User: Here is a 75-residue minibinder against a staphylococcal protein. How does it sit?

Starting design: MRERIERIQRALARAIERGDVDLGRDALQDAEDALYDGFLNSTDEELLALLEAAEDRAHNFFYDNVVPPDDWTRR

Target: MNYVEHYINNFLKATVKNNIVDYRMVLDEKLKNLEGYIKYLTDKKAQLSKLIDSLMFTLENKYIDIADKYEVSCVSEINHLEIERIKAQLNSIETYYARIEAEIKLQSQERLTTENECYLINYMNAVA

Computed backbone of the complex, before any changes:
Amino acid sequence: MNYVEHYINNFLKATVKNNIVDYRMVLDEKLKNLEGYIKYLTDKKAQLSKLIDSLMFTLENKYIDIADKYEVSCVSEINHLEIERIKAQLNSIETYYARIEAEIKLQSQERLTTENECYLINYMNAVA
Amino acid sequence: MRERIERIQRALARAIERGDVDLGRDALQDAEDALYDGFLNSTDEELLALLEAAEDRAHNFFYDNVVPPDDWTRR
Repeated sequence: MNYVEHYINNFLKATVKNNIVDYRMVLDEKLKNLEGYIKYLTDKKAQLSKLIDSLMFTLENKYIDIADKYEVSCVSEINHLEIERIKAQLNSIETYYARIEAEIKLQSQERLTTENECYLINYMNAVA
Repeated sequence: MRERIERIQRALARAIERGDVDLGRDALQDAEDALYDGFLNSTDEELLALLEAAEDRAHNFFYDNVVPPDDWTRR
């Protein structure tokens, strides 16, 4: 979307409502809510990182255990099944983690756009 | 785990019906805890899908009530 066009449309909506102050208040509330949501997602991402680290540590210990006993044995088949299970768990968590990261990026861009709208409104008021 | 998912879904349904953000936040925390436990303790695809659905529903309620509606006039 053209940034200038987006700003003009939002400014016209505020002008039609005869409430440029109310539009600025809407943007301020939006920013407050975006900051809270981004913090929530960031905390969630940190929790998921701890789960991933825990599974990675377990996986590393499984590989070390195999190296200590021989690469090939009948007991090794059970260890390989457990390794595949942990890899599947990691894949599920990492997929979910990627969704959270994508959402943080999306909401951070929306925050930046909203901040720029606030700046432009303040500049226009100071010049007018 | 199945009973845990059902409890979470009922709590979330109550939060949605009442518009109760505090109940919704509690249900979201419960859904996240259950999903993370599922990630660590299960490879049952059907169970993980149910856990993700509960978490997704709770997440959408939280998002709807944290980010203000883009509505200059009430509907």

Model: Every structure and outcome here is computed, not measured. The binder lays its second and third helices against a helical face of the target. Its Leu35, Tyr36, Phe39 and Leu40 cover a largely hydrophobic patch that includes target Leu48, Leu51, Ile93 and Tyr96, while its acidic residues pair with target Lys44 and Arg99.

User: The first round edits binder Gly38, in helix 2, which has no lasting target contact. In which direction does Gly38→Tyr push binding?

Model: Sharply downward, by prediction, so the start remains the working design. The variant cannot be placed reliably on the target, leaving no contacts to explain why.

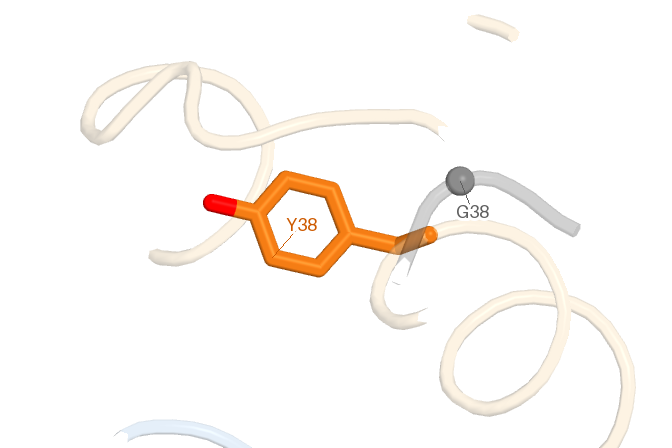
Gly38→Tyr, with the old residue gray and the new orange; target residues, otherwise blue, are too distant to appear. Throughout, dashed lines are the polar contacts of just the one model drawn; only those that persist from model to model count as bonds in the text.

User: Glu55, in helix 3, forms a salt bridge with target Lys44 and a hydrogen bond with Tyr96. Trp72, in the tail loop, touches target Tyr23 and Val26. Tell me whether Glu55→Trp with Trp72→Arg affects binding.

Model: It seems to: predicted binding weakens greatly, and both edits are dropped. No dependable binding position emerges. Losing the charge pair may matter, but the two effects cannot be separated.

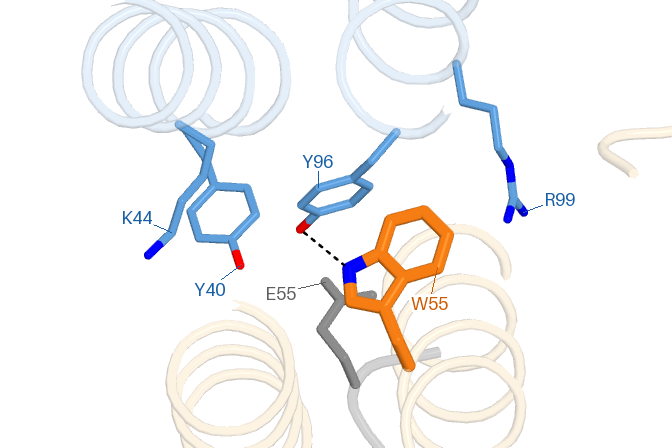
Glu55→Trp with target Tyr40, Lys44, Tyr96 and Arg99.

User: Phe62, in helix 3, rests against target Tyr37 and Tyr40, while the terminal Arg75 has no regular partner. Would Phe62→Gln with Arg75→Ser make a stronger or weaker candidate?

Model: Stronger, the predictions suggest, and this becomes the working design. Neither new residue holds on to the target, and binder Val66 loses its backbone hydrogen bond to target Asn33. The contacts do not explain the gain.

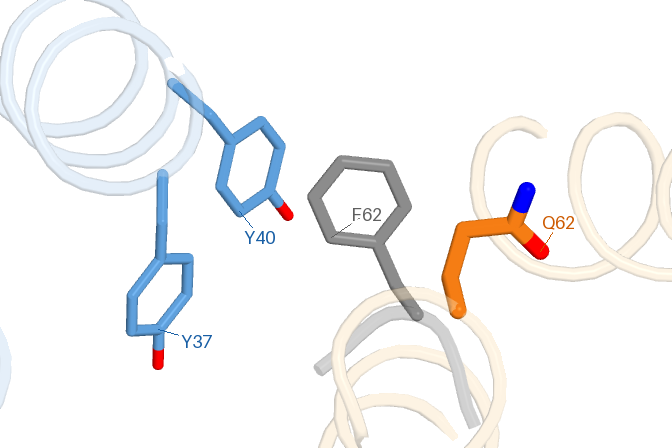
Phe62→Gln with target Tyr37 and Tyr40.

User: Val66, in the tail loop, now touches target Asn33 and Leu34. Would Val66→Gly tighten or loosen the grip?

Model: Tighten it, as modelled, so the edit stays. Glycine makes no lasting contact, but the binder shifts: its Pro69 settles against target Asn33 and Tyr37, while its Tyr63 leaves that tyrosine. A more flexible backbone may let the tail find a better seat.

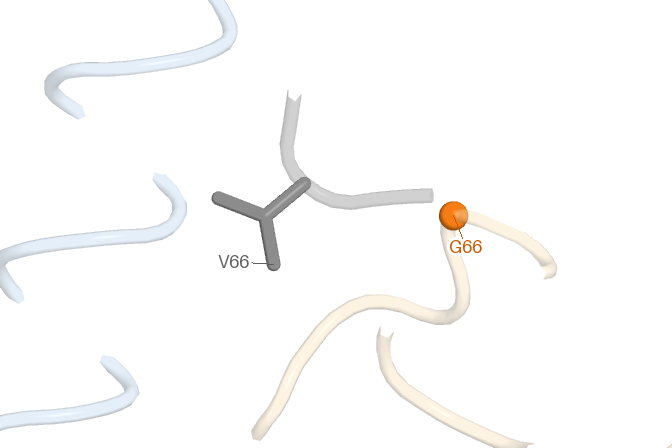
Val66→Gly, with the old binder overlaid on the new pose and no target residue close enough to draw.

User: Leu40, in helix 2, touches target Leu51, and its backbone hydrogen-bonds to target Gln89. Evaluate Leu40→Gly: better binder, worse binder, or equivalent?

Model: About equivalent in the predictions, and the working design keeps leucine. Contact with target Leu51 goes, as does binder Thr43's with target Gln89. The hydrogen bond needs no side chain and survives, which may explain the tolerance.

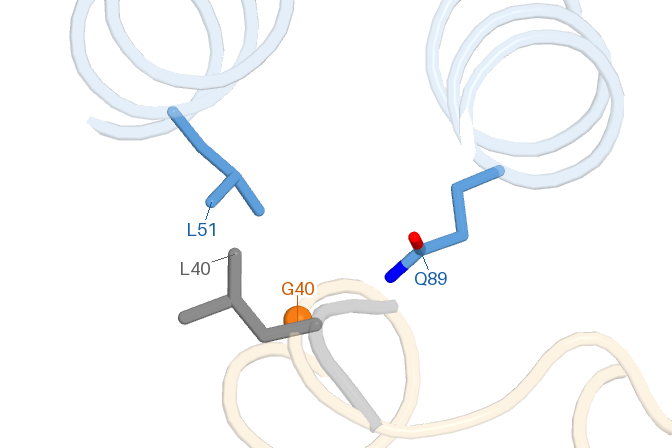
Leu40→Gly with target Leu51 and Gln89.

User: Leu35, also in helix 2, leans on target Tyr96. Which way does Leu35→Ser push binding?

Model: Steeply downward, by prediction, so leucine stays. The variant finds no convincing position on the target. Small, polar serine probably cannot replace the hydrophobic cover that leucine gives the aromatic ring.

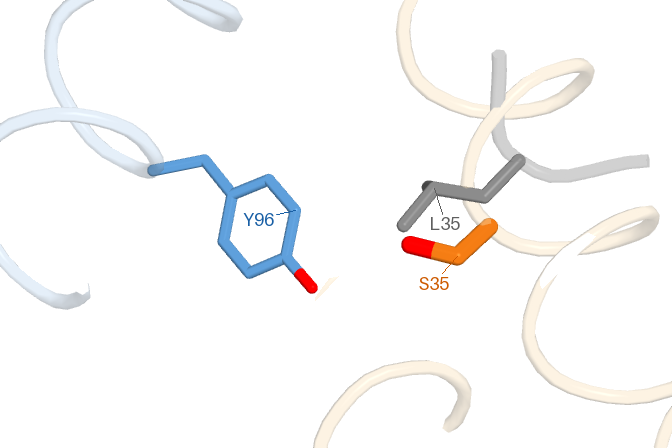
Leu35→Ser with target Tyr96.

User: This round pairs Leu35→Val, beside target Tyr96, with Pro69→Ile, where the proline lies against target Asn33, Gly36 and Tyr37. Does that affect binding?

Model: It seems to: modelled binding weakens, and neither edit is kept. Valine still reaches target Tyr96, and isoleucine trades target Asn33 for Tyr40. Binder Tyr36 loses its hydrogen bond to target Gln47 and its contact with target Leu48. Either a shorter side chain at 35 or a looser tail could be responsible.

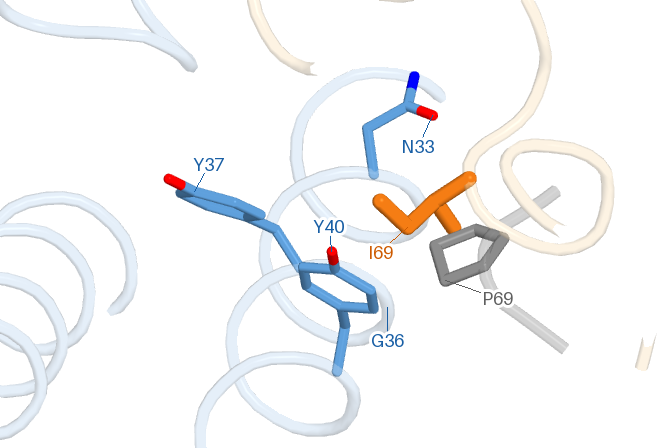
Pro69→Ile with target Asn33, Gly36, Tyr37 and Tyr40.

User: Binder Gly38 still has no lasting contact. On the present working design, would Gly38→Tyr make a stronger or weaker candidate?

Model: Stronger, by prediction, and it is carried forward. The tyrosine only grazes target Ser92. Elsewhere, binder His59 moves from target Tyr37 to hydrogen-bond with target Tyr40, and binder Tyr36 loses its hydrogen bond to target Gln47. The benefit may be indirect. Since the same edit fares badly on the starting design, its value apparently depends on the intervening edits and the shifted pose.

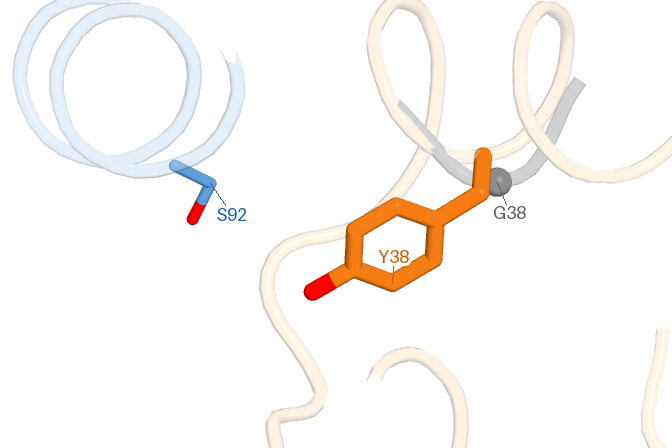
Gly38→Tyr with target Ser92.

User: Binder Tyr63, in helix 3, currently has no regular partner. Would Tyr63→Ala tighten or loosen the grip?

Model: Neither, the predictions suggest, so the working design is unchanged. Alanine just brushes target Tyr3, His6, Tyr7 and Asn10. The ring probably contributes little here.

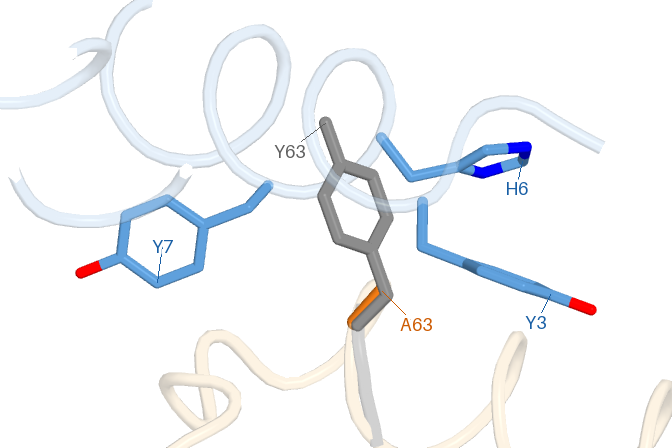
Tyr63→Ala with target Tyr3, His6 and Tyr7, the old binder overlaid on the new pose.

User: Binder Glu55 pairs with target Lys44 and hydrogen-bonds to target Tyr96, while its neighbor Asp56 has no lasting contact. Evaluate Glu55→His with Asp56→Glu: better, worse, or equivalent?

Model: A worse binder, as computed, and both edits are set aside. Histidine hydrogen-bonds to target Lys44, but the salt bridge and the bond to Tyr96 are gone. Binder Glu56 gains no partner. Lost charge at 55 is a plausible cause, though this round does not isolate it.

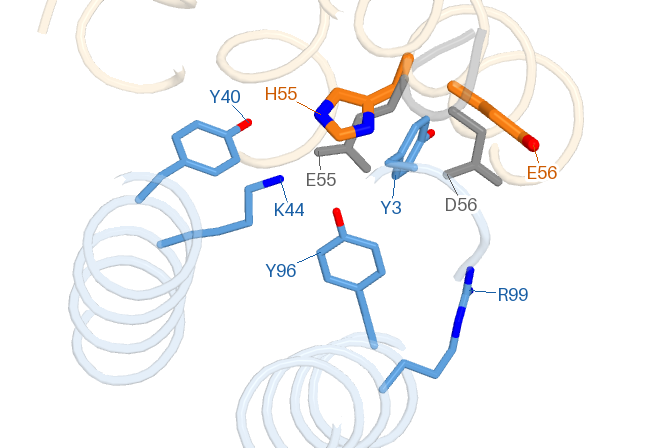
Glu55→His and Asp56→Glu with target Tyr3, Tyr40, Lys44, Tyr96 and Arg99.

User: Tyr36, in helix 2, lies against target Gln47, Leu48 and Leu51, and binder Pro69 against target Asn33, Gly36 and Tyr37. In which direction do Tyr36→Phe and Pro69→Ile push binding?

Model: Far downward in the predictions, so neither is adopted. Phenylalanine loses target Leu51, and isoleucine retains only target Gly36. Binder Leu40 leaves target Leu55, although binder Phe39 gains a backbone hydrogen bond to target Gln89. Thinner packing at both sites may account for the drop.

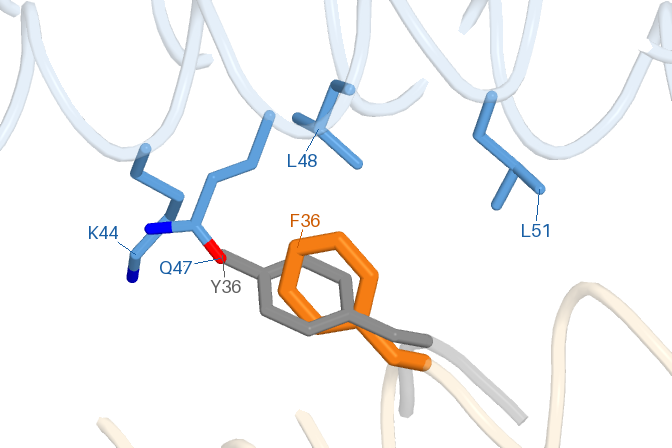
Tyr36→Phe with target Lys44, Gln47, Leu48 and Leu51.

User: Binder Leu40 now touches target Leu51 and Leu55, with its backbone bonded to Gln89. Tell me whether Leu40→Tyr affects binding.

Model: It seems to: predicted binding is much weaker, and leucine remains. Tyrosine keeps the backbone bond and target Leu51 but loses Leu55, and binder Tyr36 comes off target Leu48. Because glycine is tolerated here on an earlier working design, excess bulk is a likelier cause than the missing leucine contact.

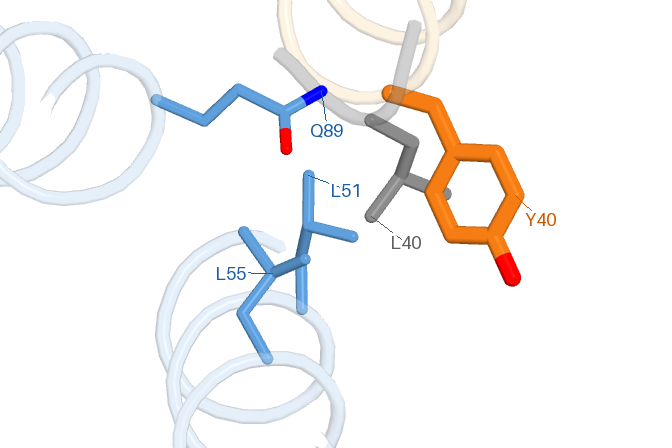
Leu40→Tyr with target Leu51, Leu55 and Gln89.

User: Phe39, in helix 2, nestles among target Leu48, Ser92, Ile93 and Tyr96. Would Phe39→Ile make a stronger or weaker candidate?

Model: Much weaker, by prediction, so phenylalanine stays. No reliable bound arrangement appears. Isoleucine is also hydrophobic, which suggests that this site needs the reach and flat shape of a ring.

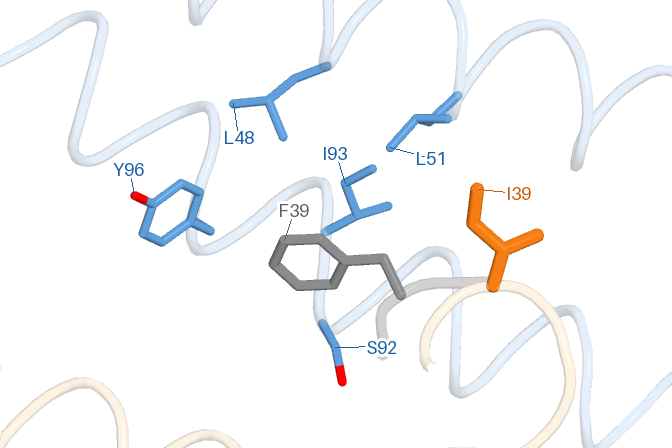
Phe39→Ile overlaid on the earlier design's pose, with target Leu48, Leu51, Ser92, Ile93 and Tyr96.

User: Binder Gln62 has no lasting target contact. Would Gln62→Phe, restoring the starting residue, tighten or loosen the grip?

Model: Tighten it, as modelled, and it joins the working design. The ring finds no regular partner either, but the binder's own Leu48 now meets target Tyr96, so the effect may be indirect. The earlier gain from Phe62→Gln with Arg75→Ser could reflect the serine or the different setting.

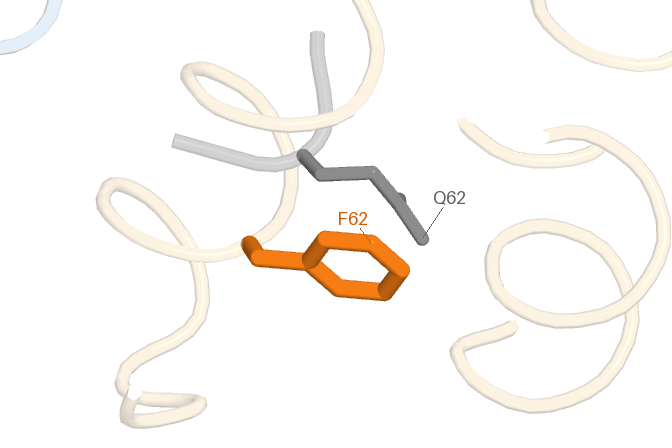
Gln62→Phe, with no target residue near enough to show.

User: Binder Tyr63 now skims target Tyr37. Evaluate Tyr63→Ala in this setting: better, worse, or equivalent?

Model: Equivalent, by prediction, so tyrosine is retained. Alanine meets target Tyr3, His6 and Tyr7, and its backbone hydrogen-bonds to target Asn10. Binder Asn60, Asp64 and Pro69 also reach that region, while Pro69 leaves target Asn33. The added contacts bring no evident advantage.

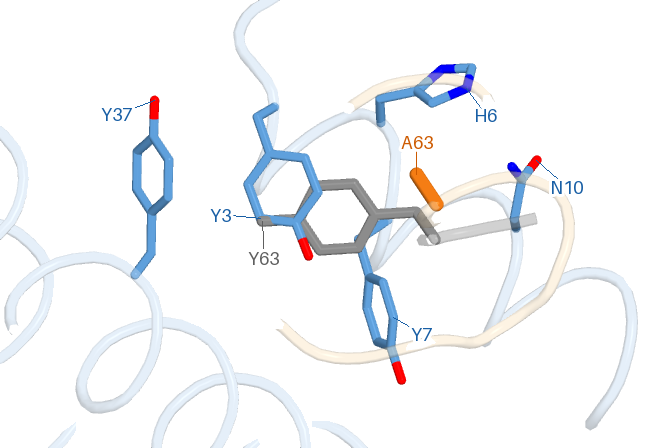
Tyr63→Ala with target Tyr3, His6, Tyr7, Asn10 and Tyr37.

User: Binder Pro69 sits against target Asn33, Gly36 and Tyr37. Which way does Pro69→Glu push binding?

Model: Downward, as computed, and proline stays. Glutamate touches the same residues, so contacts alone do not explain it. Proline's rigid ring may brace the tail, which would also fit both rounds containing Pro69→Ile.

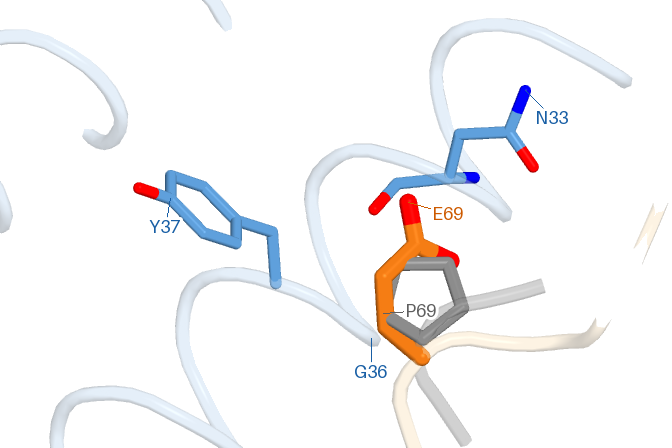
Pro69→Glu with target Asn33, Gly36 and Tyr37.

User: Glu52, in helix 3, rests on target Tyr96 and forms a salt bridge with target Arg99. Does Glu52→Gln affect binding?

Model: It seems to: predicted binding falls sharply, so glutamate is kept. Glutamine still touches target Tyr96 but offers Arg99 only a hydrogen bond. Binder Glu32 loses its packing against target Tyr40, and binder Tyr36 leaves target Gln47 and Leu48. The two side chains are similar in size, so the charge probably helps anchor the wider interface.

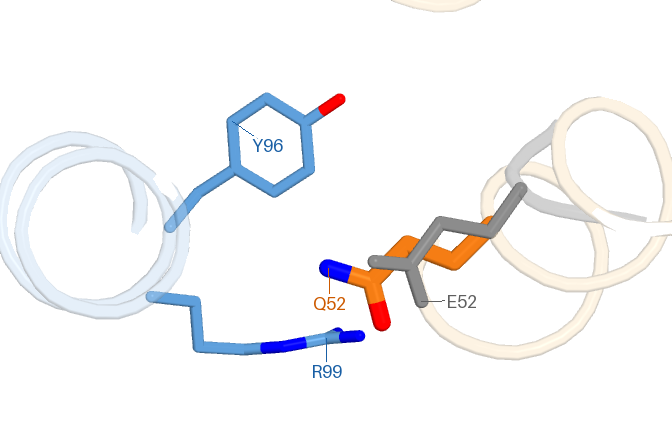
Glu52→Gln with target Tyr96 and Arg99.

User: Which design ranks best overall?

Model: The working design carrying Gly38→Tyr, Val66→Gly and Arg75→Ser, with Phe62 restored. It is predicted to bind far better than the start, and its interface is modelled with confidence.

Final design: MRERIERIQRALARAIERGDVDLGRDALQDAEDALYDYFLNSTDEELLALLEAAEDRAHNFFYDNGVPPDDWTRS

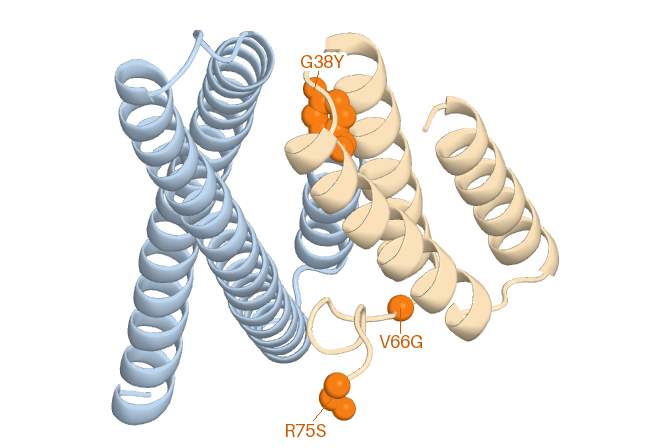
The final complex, with the target pale blue, the binder pale orange and side chains that differ from the start as orange spheres.

User: What does this target want from a binder?

Model: The predictions favor a closely fitted hydrophobic face on helix 2: leucine at 35 against target Tyr96, an aromatic ring at 39 beside target Ile93, and tyrosine at 36 over target Leu48 and Leu51, though that tyrosine is never edited alone. Binder position 40 supplies a backbone bond to target Gln89 and accepts leucine or glycine.

Around that core, they favor glutamate at 52 for target Arg99, and probably at 55 for target Lys44, while binder Glu32 and His59 hydrogen-bond to target Tyr40. In the tail, they favor flexible glycine at 66 and rigid proline at 69. Binder Tyr38 and Phe62 appear to help indirectly, in a suitable setting.

They argue against serine at 35, isoleucine at 39, bulky tyrosine at 40, removing the charge at 52, and replacing the proline at 69.